The target is the phage PhiH1 repressor protein.

Target sequence: MKPADTYILEFMAQTQAKLKPASIALNVPYSPNWVGQRCRELAKRGLLEHDSENGAYTITENGISVAEREIDAGELEDDGDEE

Starting minibinder sequence: SRERRERRYLRMLRLFRSKILRLERELERDADGVGERELDRRLAAFPSDLARLVFGGEEDDEEEEADLREEFENLQRVARWRARRAIRRARARQ

A model of the two together, with the target as the first chain:
Amino acid sequence: MKPADTYILEFMAQTQAKLKPASIALNVPYSPNWVGQRCRELAKRGLLEHDSENGAYTITENGISVAEREIDAGELEDDGDEE
Amino acid sequence: SRERRERRYLRMLRLFRSKILRLERELERDADGVGERELDRRLAAFPSDLARLVFGGEEDDEEEEADLREEFENLQRVARWRARRAIRRARARQ
Repeated sequence: MKPADTYILEFMAQTQAKLKPASIALNVPYSPNWVGQRCRELAKRGLLEHDSENGAYTITENGISVAEREIDAGELEDDGDEE
Repeated sequence: SRERRERRYLRMLRLFRSKILRLERELERDADGVGERELDRRLAAFPSDLARLVFGGEEDDEEEEADLREEFENLQRVARWRARRAIRRARARQ
């Protein structure tokens, strides 16, 4: 989890907007390039959802939970194997 | 075309950035002069001005216009959130 991820998730959770990375970057203290890279990573982790048709992102329920708690989203999965 | 859509989107972002930065500075100077009715008026005019600048005067297919309008509506949500944040910040300084 990078510092930019917290800013992105909090902003997206509070607005619940569907936005492209360049639009998101207007509202967080990070460059459009870095925001784009972080959005791809957050989508890979299931915290954002990517609309490949227009390149926009929305926040998922897991993303909202992370933004509210800043807790490992992995705890929402099966945890029968800690090792 | 995708290039034309992207160019119009970037124009929309420049105009949004210019207008929202100006609005935030005005609210941070004098939040007491802006009640909810005035804020609502400014936010309603904000999208209308932007739509005219981005869409006005040209023929677009309905699908391209719908996609850009959706992004515009999301920018309206962002503008409202930023304006309220600016008012909160200004009042916290008093």

Every structure described here, and every gain, loss or neutral effect, is a computational estimate rather than a measurement.

## Trial 1: Glu58

The binder's Glu58 sits in a loop and makes no lasting contact with the target. What follows from changing Glu58 to Pro?

The variant outperforms the starting design in silico and becomes the running best. Pro58 also stays off the target, though binder Val78 gains contact with target Thr15. Proline may stiffen the loop in a useful shape, but the contacts offer no direct explanation.

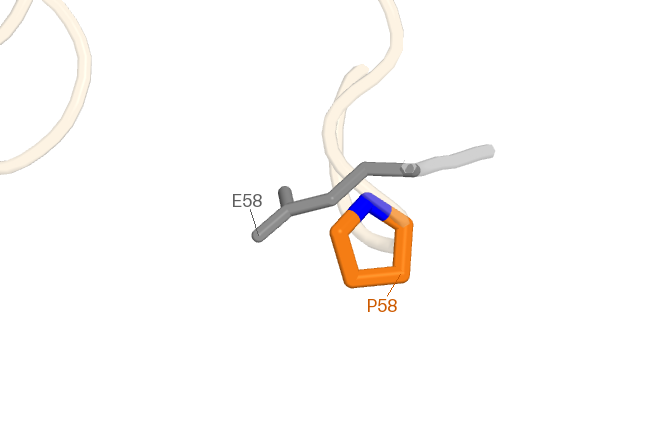
Glu58 to Pro, with the old side chain gray and the new one orange; target residues, blue in close-ups, are too distant to appear here. These views use one predicted model apiece and draw its polar contacts as dashes; the text counts only contacts that most of the models share.

## Trial 2: Leu75 and Trp81

On binder helix 3, Leu75 touches target Leu19, while Trp81 lies against target Phe11, Gln14 and Thr15 and hydrogen-bonds to Gln14. How does the design fare with Leu75 to Phe and Trp81 to Phe?

It underperforms the running best in silico by a wide margin. Phe81 keeps the same neighbours but lacks the ring NH needed for the hydrogen bond, and Phe75 only grazes target Leu19 and Ser23. Either edit could be responsible.

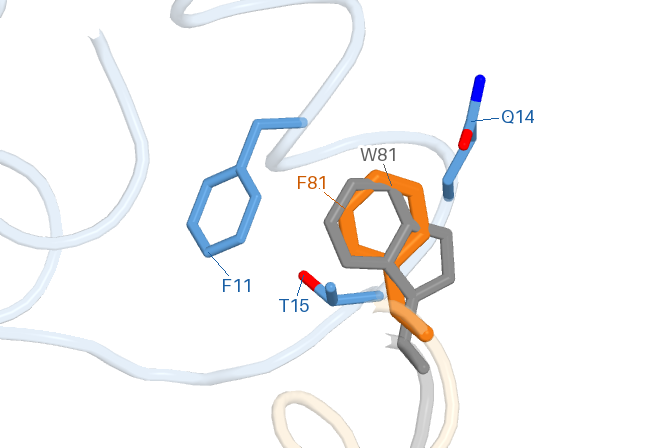
Trp81 to Phe, beside target Phe11, Gln14 and Thr15.

## Trial 3: Phe16

Phe16, on binder helix 1, rests against target Leu26. What is the effect of Phe16 to Trp?

The edit outperforms the running best in silico and is carried forward with Pro58. Trp16 touches target Asn27 as well as Leu26. Its larger ring probably covers more of this helical surface, enough to offset a lost hydrogen bond between binder Arg77 and the backbone of target Gln16.

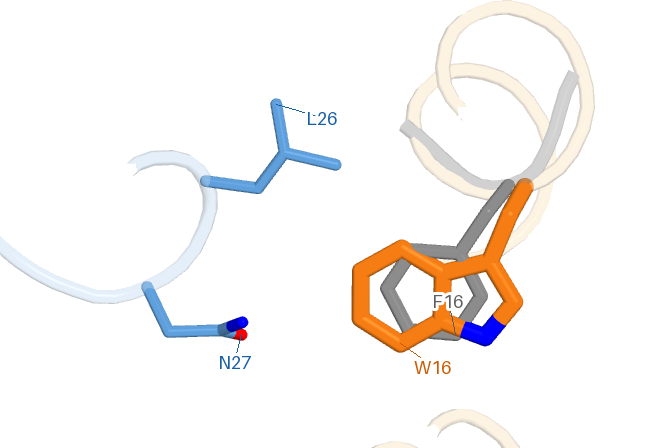
Phe16 to Trp, with target Leu26 and Asn27.

## Trial 4: Arg17

Next along binder helix 1, Arg17 also touches target Leu26. What happens with Arg17 to Ala?

The two designs are about level in silico, so the running best keeps Arg17. Ala17 still reaches Leu26, which suggests that the long, charged end of arginine adds little here.

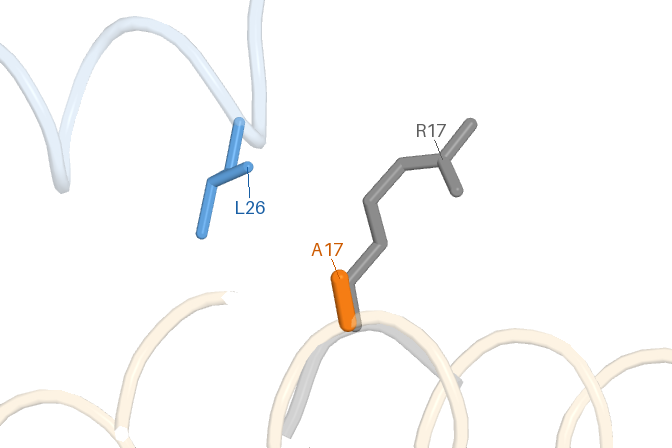
Arg17 to Ala, next to target Leu26.

## Trial 5: Asp67 and Leu75

On binder helix 3, Asp67 forms a salt bridge with target Lys20, and Leu75 meets target Leu19. What comes of pairing Asp67 to Glu with Leu75 to Val?

In silico, the pair greatly underperforms the running best. Glu67 has no stable partner on the target, Val75 only brushes target Leu19 and Ser23, and binder Glu71 loses its hydrogen bond to the Lys20 backbone. Both edits preserve chemical character, so side-chain length may matter, though their effects cannot be separated.

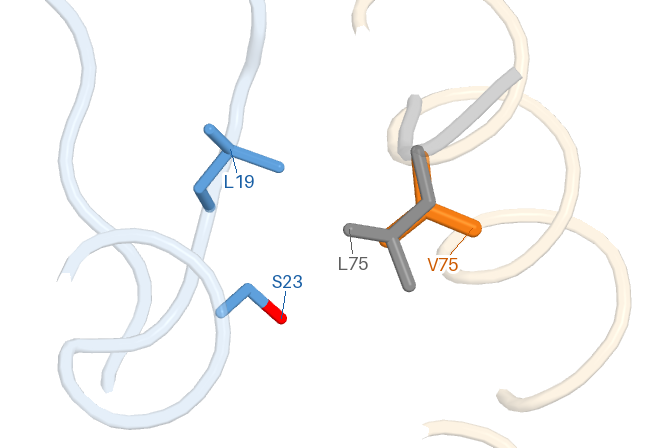
Leu75 to Val, with target Leu19 and Ser23.

## Trial 6: Arg77

Arg77, on binder helix 3, donates a hydrogen bond to the backbone of target Thr15. How does Arg77 to Thr compare?

It roughly matches the running best in silico and is not adopted. Thr77 makes only glancing contact with Thr15, and binder Asn74 loses touch with target Leu19. The arginine's hydrogen bond appears dispensable.

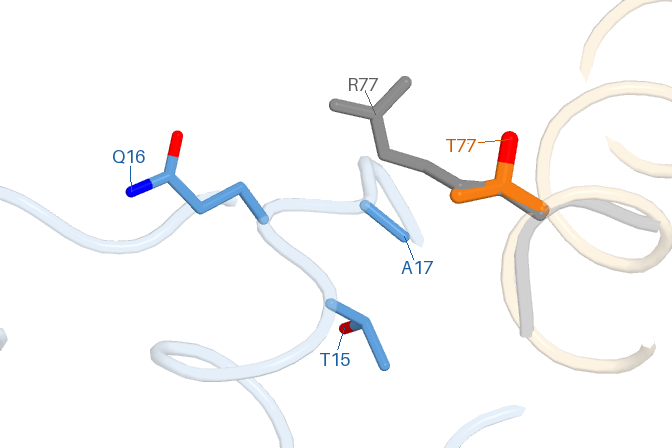
Arg77 to Thr, near target Thr15, Gln16 and Ala17.

## Trial 7: Arg82

Further along binder helix 3, Arg82 hydrogen-bonds to target Asn27 and to the backbone of target Leu26. What does Arg82 to Gln do?

This variant underperforms the running best heavily in silico. It cannot be placed reliably on the target, so its contacts are unknown. Glutamine can donate hydrogen bonds too, but it may lack the reach or positive charge that suits these acceptors.

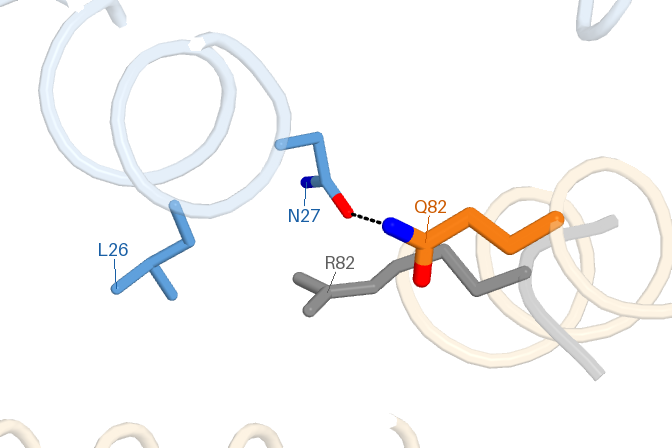
Arg82 to Gln, with target Leu26 and Asn27.

## Trial 8: Leu13 and Asp67

Leu13, on binder helix 1, nestles against target Ala22, Ser23 and Leu26, while binder Asp67 pairs with target Lys20. What results from Leu13 to Gln together with Asp67 to Glu?

The combination strongly underperforms the running best in silico. Gln13 still touches Ala22 and Leu26 and hydrogen-bonds to Ser23, and this time Glu67 keeps the salt bridge. Burying a polar amide on a largely nonpolar patch may be costly, but neither edit is tested alone.

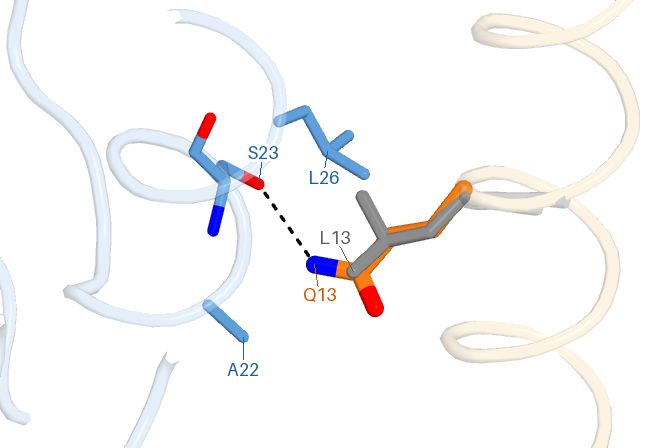
Leu13 to Gln, among target Ala22, Ser23 and Leu26.

## Trial 9: Leu13 and Leu75

Binder Leu13 covers target Ala22, Ser23 and Leu26, and binder Leu75 contacts target Leu19. How do Leu13 to Lys and Leu75 to Met fare together?

They underperform the running best in silico, and the gap is large. Lys13 retains Ala22 and Leu26 but loses Ser23, while Met75 only skims Leu19, Ser23 and Leu26. A charge beside nonpolar residues, a looser fit at position 75, or both could explain the drop.

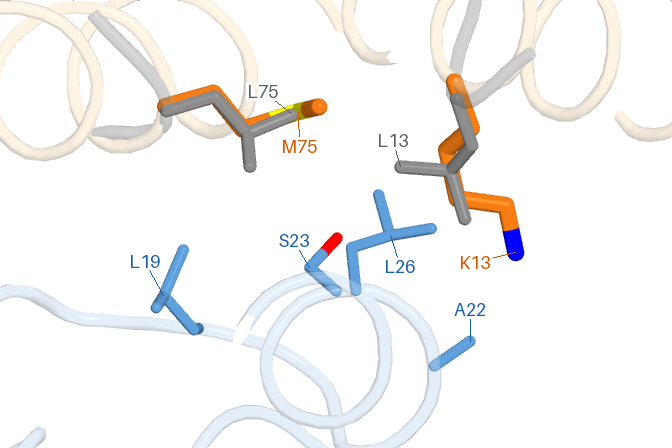
Leu13 to Lys and Leu75 to Met, with target Leu19, Ala22, Ser23 and Leu26.

## Trial 10: Glu71

Glu71, on binder helix 3, lies against target Leu19 and Lys20 and hydrogen-bonds to target Ser23 and the Lys20 backbone. What happens when its charge is reversed by Glu71 to Lys?

The design underperforms the running best severely in silico, and no dependable model of the complex emerges. Lysine's side chain cannot accept hydrogen bonds as a carboxylate does, and it may also be repelled by target Lys18 and Lys20.

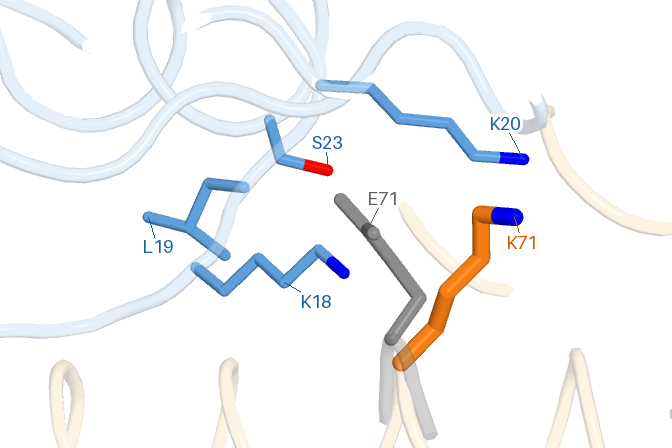
Glu71 to Lys, with the variant overlaid on the earlier design's pose, beside target Lys18, Leu19, Lys20 and Ser23.

## Trial 11: Leu75

Binder Leu75 makes a nonpolar contact with target Leu19. What is the result of Leu75 to Gln alone?

By a large margin, it underperforms the running best in silico. Gln75 hydrogen-bonds to target Ser23 instead of touching Leu19. Meanwhile, binder Tyr9 loses its bond to the Ser23 side chain, and binder Asp67 its salt bridge to target Lys20. The new polar contact seems a poor trade for hydrophobic packing and the surrounding network.

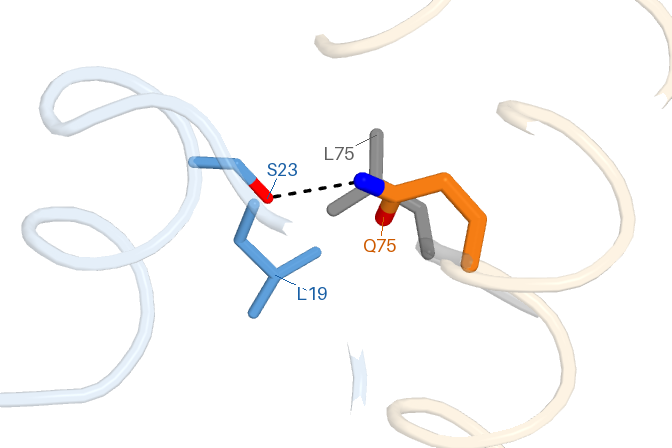
Leu75 to Gln, beside target Leu19 and Ser23.

## Trial 12: Leu75 and Val78

Binder Leu75 meets target Leu19, and Val78, a turn further along helix 3, meets target Phe11 and Thr15. Where do Leu75 to Ile and Val78 to Phe leave the design?

It greatly underperforms the running best in silico, with a placement too uncertain for contacts to be assigned. A phenyl ring may be too large for the space valine fills, although this trial cannot apportion the loss between the edits.

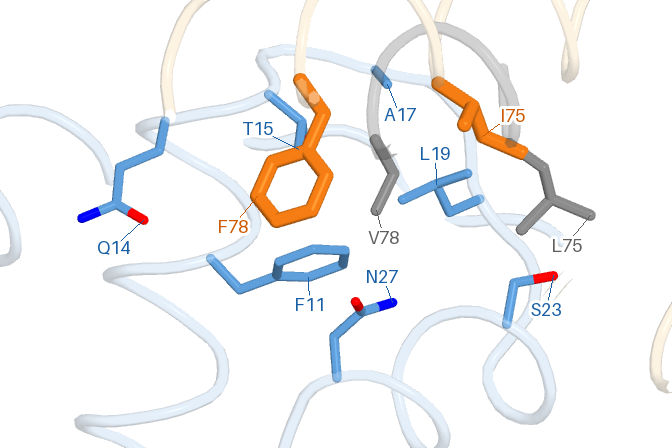
Val78 to Phe and Leu75 to Ile, with target Phe11, Gln14, Thr15, Ala17, Leu19, Ser23 and Asn27.

## Trial 13: Pro47 and Glu64

Neither Pro47, on binder helix 2, nor Glu64, on binder helix 3, touches the target consistently. What follows from Pro47 to Lys with Glu64 to Ala?

The variant outperforms the running best in silico, so both edits join Pro58 and Trp16. Neither new residue settles against the target, and binder Asn74 loses contact with target Leu19, so the contacts do not explain the gain. Steadier helices or a more positive charge facing an acidic target might contribute, but neither edit can be credited alone.

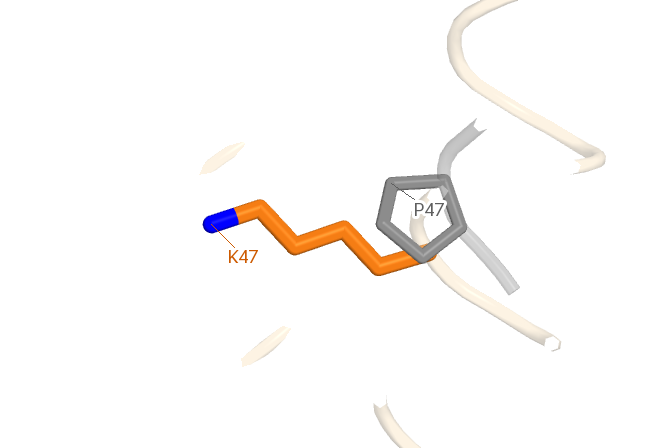
Pro47 to Lys, with no target residue near enough to be drawn.

## Trial 14: Tyr9

Tyr9, on binder helix 1, touches target Lys20 and Ala22 and hydrogen-bonds to the backbone and side chain of target Ser23. How does Tyr9 to Trp fare?

In silico, it underperforms the running best by a long way. Trp9 makes no persistent target contact, and binder Leu13 and Glu71 lose packing against Ser23 and Lys20, respectively. The bulkier indole probably cannot reproduce the fit of tyrosine's ring and hydroxyl.

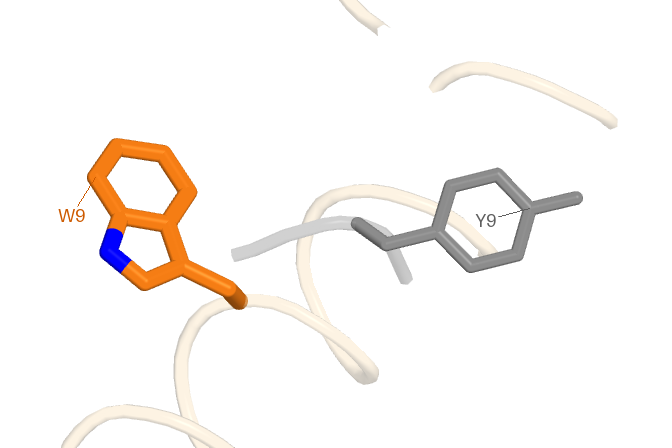
Tyr9 to Trp, with the old binder overlaid on the new pose and no target residue close enough to show.

## Trial 15: Arg77

In the running best, binder Arg77 hydrogen-bonds to the backbones of target Thr15 and Gln16. What does Arg77 to Lys change?

The design comes out about even with the running best in silico, and Arg77 stays. Lys77 gives up those bonds and leans on target Ala17, which binder Asn74 no longer touches. As with threonine, the result suggests a tolerant position.

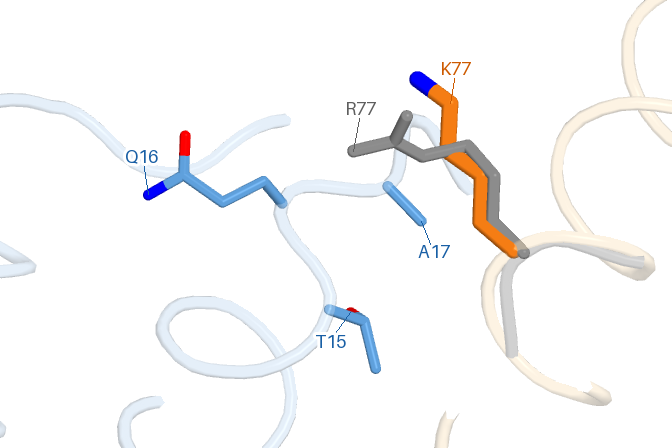
Arg77 to Lys, near target Thr15, Gln16 and Ala17.

## Trial 16: Leu13 and Glu71

Binder Leu13 contacts target Ala22, Ser23 and Leu26. Binder Glu71 touches target Leu19 and Lys20 and hydrogen-bonds to Ser23 and the Lys20 backbone. What comes of Leu13 to Met plus Glu71 to Met?

Together they underperform the running best sharply in silico. Met13 keeps leucine's neighbours, but Met71 touches only target Lys18, and binder Tyr9 loses its bond to the Ser23 backbone. Losing the carboxylate is a plausible cause, consistent with trial 10, though Met13 may contribute.

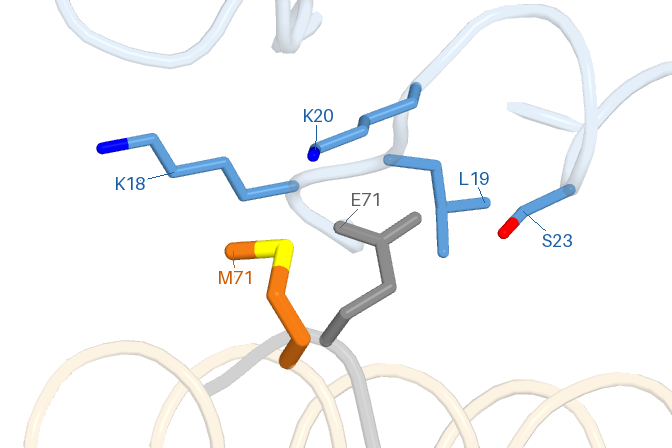
Glu71 to Met, with target Lys18, Leu19, Lys20 and Ser23.

## Trial 17: Leu75

Binder Leu75 sits against target Leu19. What happens with Leu75 to Ile on its own?

It underperforms the running best in silico. Ile75 scarcely reaches target Leu19 and Ser23, and binder Glu71 replaces Asp67 in the salt bridge to target Lys20. Since the two side chains are isomers, shape seems to matter as well as hydrophobicity. The loss is smaller than in trial 12, suggesting that Phe78 adds harm there.

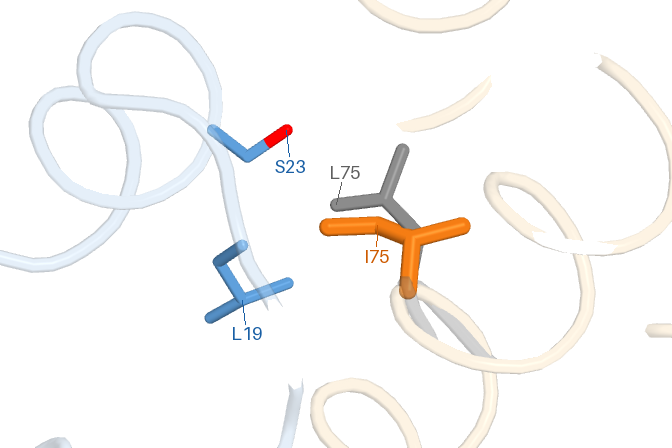
Leu75 to Ile, next to target Leu19 and Ser23.

## Trial 18: Glu70

Glu70, on binder helix 3, forms a salt bridge with target Lys18. How does the design respond to Glu70 to Tyr?

It strongly underperforms the running best in silico. Tyr70 lies against Lys18 without balancing its charge, and target Lys20 loses both its salt bridge to binder Asp67 and its backbone hydrogen bond to binder Glu71. The original charge pair probably helps align helix 3 with this target loop.

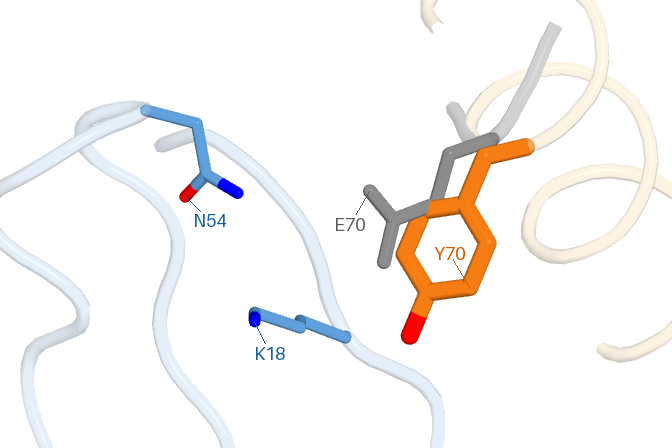
Glu70 to Tyr, with target Lys18 and Asn54.

## Trial 19: Leu13 and Trp81

Binder Leu13 touches target Ala22, Ser23 and Leu26, while binder Trp81 covers target Phe11, Gln14 and Thr15 and hydrogen-bonds to Gln14. What results from Leu13 to Phe with Trp81 to Ser?

The pair underperforms the running best heavily in silico, and its position on the target cannot be predicted with confidence. Serine removes a broad aromatic surface, and phenylalanine may crowd the target helix; either could account for the loss.

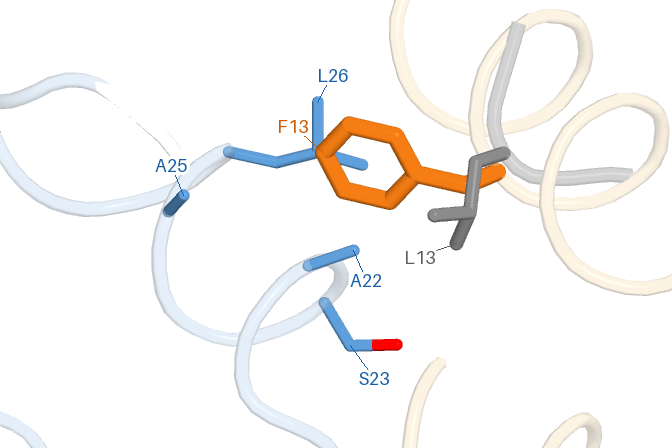
Leu13 to Phe, with the variant overlaid on the earlier design's pose, beside target Ala22, Ser23, Ala25 and Leu26.

## The overall best design

The design from trial 13 is the overall best, and it far outperforms the starting design in silico. It carries Phe16 to Trp, Pro47 to Lys, Glu58 to Pro and Glu64 to Ala.

Final sequence: SRERRERRYLRMLRLWRSKILRLERELERDADGVGERELDRRLAAFKSDLARLVFGGPEDDEEAEADLREEFENLQRVARWRARRAIRRARARQ

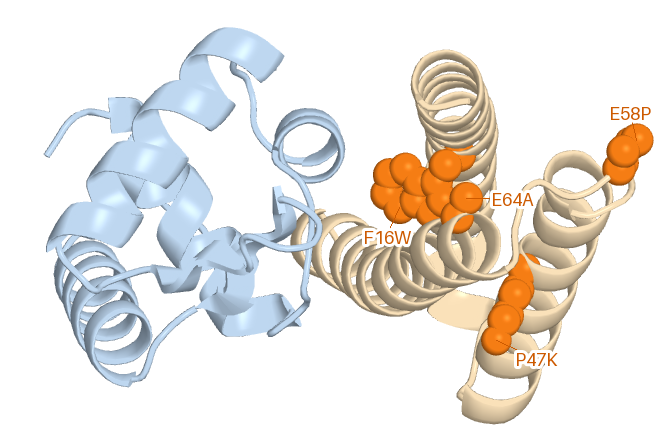
The final complex, with the target pale blue, the binder pale orange and the side chains that differ from the start as orange spheres.

## What this target wants from a binder

The predictions favor a binder whose helices 1 and 3 cover the target from Phe11 to Asn27. Facing the target loop that holds Lys18 and Lys20, they favor acidic side chains: Glu70 for a salt bridge, Glu71 for hydrogen bonds to the Lys20 backbone and target Ser23, and possibly Asp67. Binder Tyr9 supplies a hydroxyl for Ser23, and binder Arg82 a long, positive donor for target Asn27 and the Leu26 backbone.

For packing, the predictions favor leucine at binder position 75, against target Leu19, and tryptophan at position 16, over target Leu26 and Asn27. They also support the binder's aliphatic Leu13, compact Val78 and large aromatic Trp81, though only through combined edits.

The changes to avoid, by these predictions, are removing the acids at binder positions 70 and 71, enlarging Tyr9, replacing Arg82 with a shorter neutral residue, and making Leu75 polar or differently branched. Binder Arg17 and Arg77 tolerate the replacements tried. Positions outside the interface offer room for computed gains, possibly by steadying the binder's fold.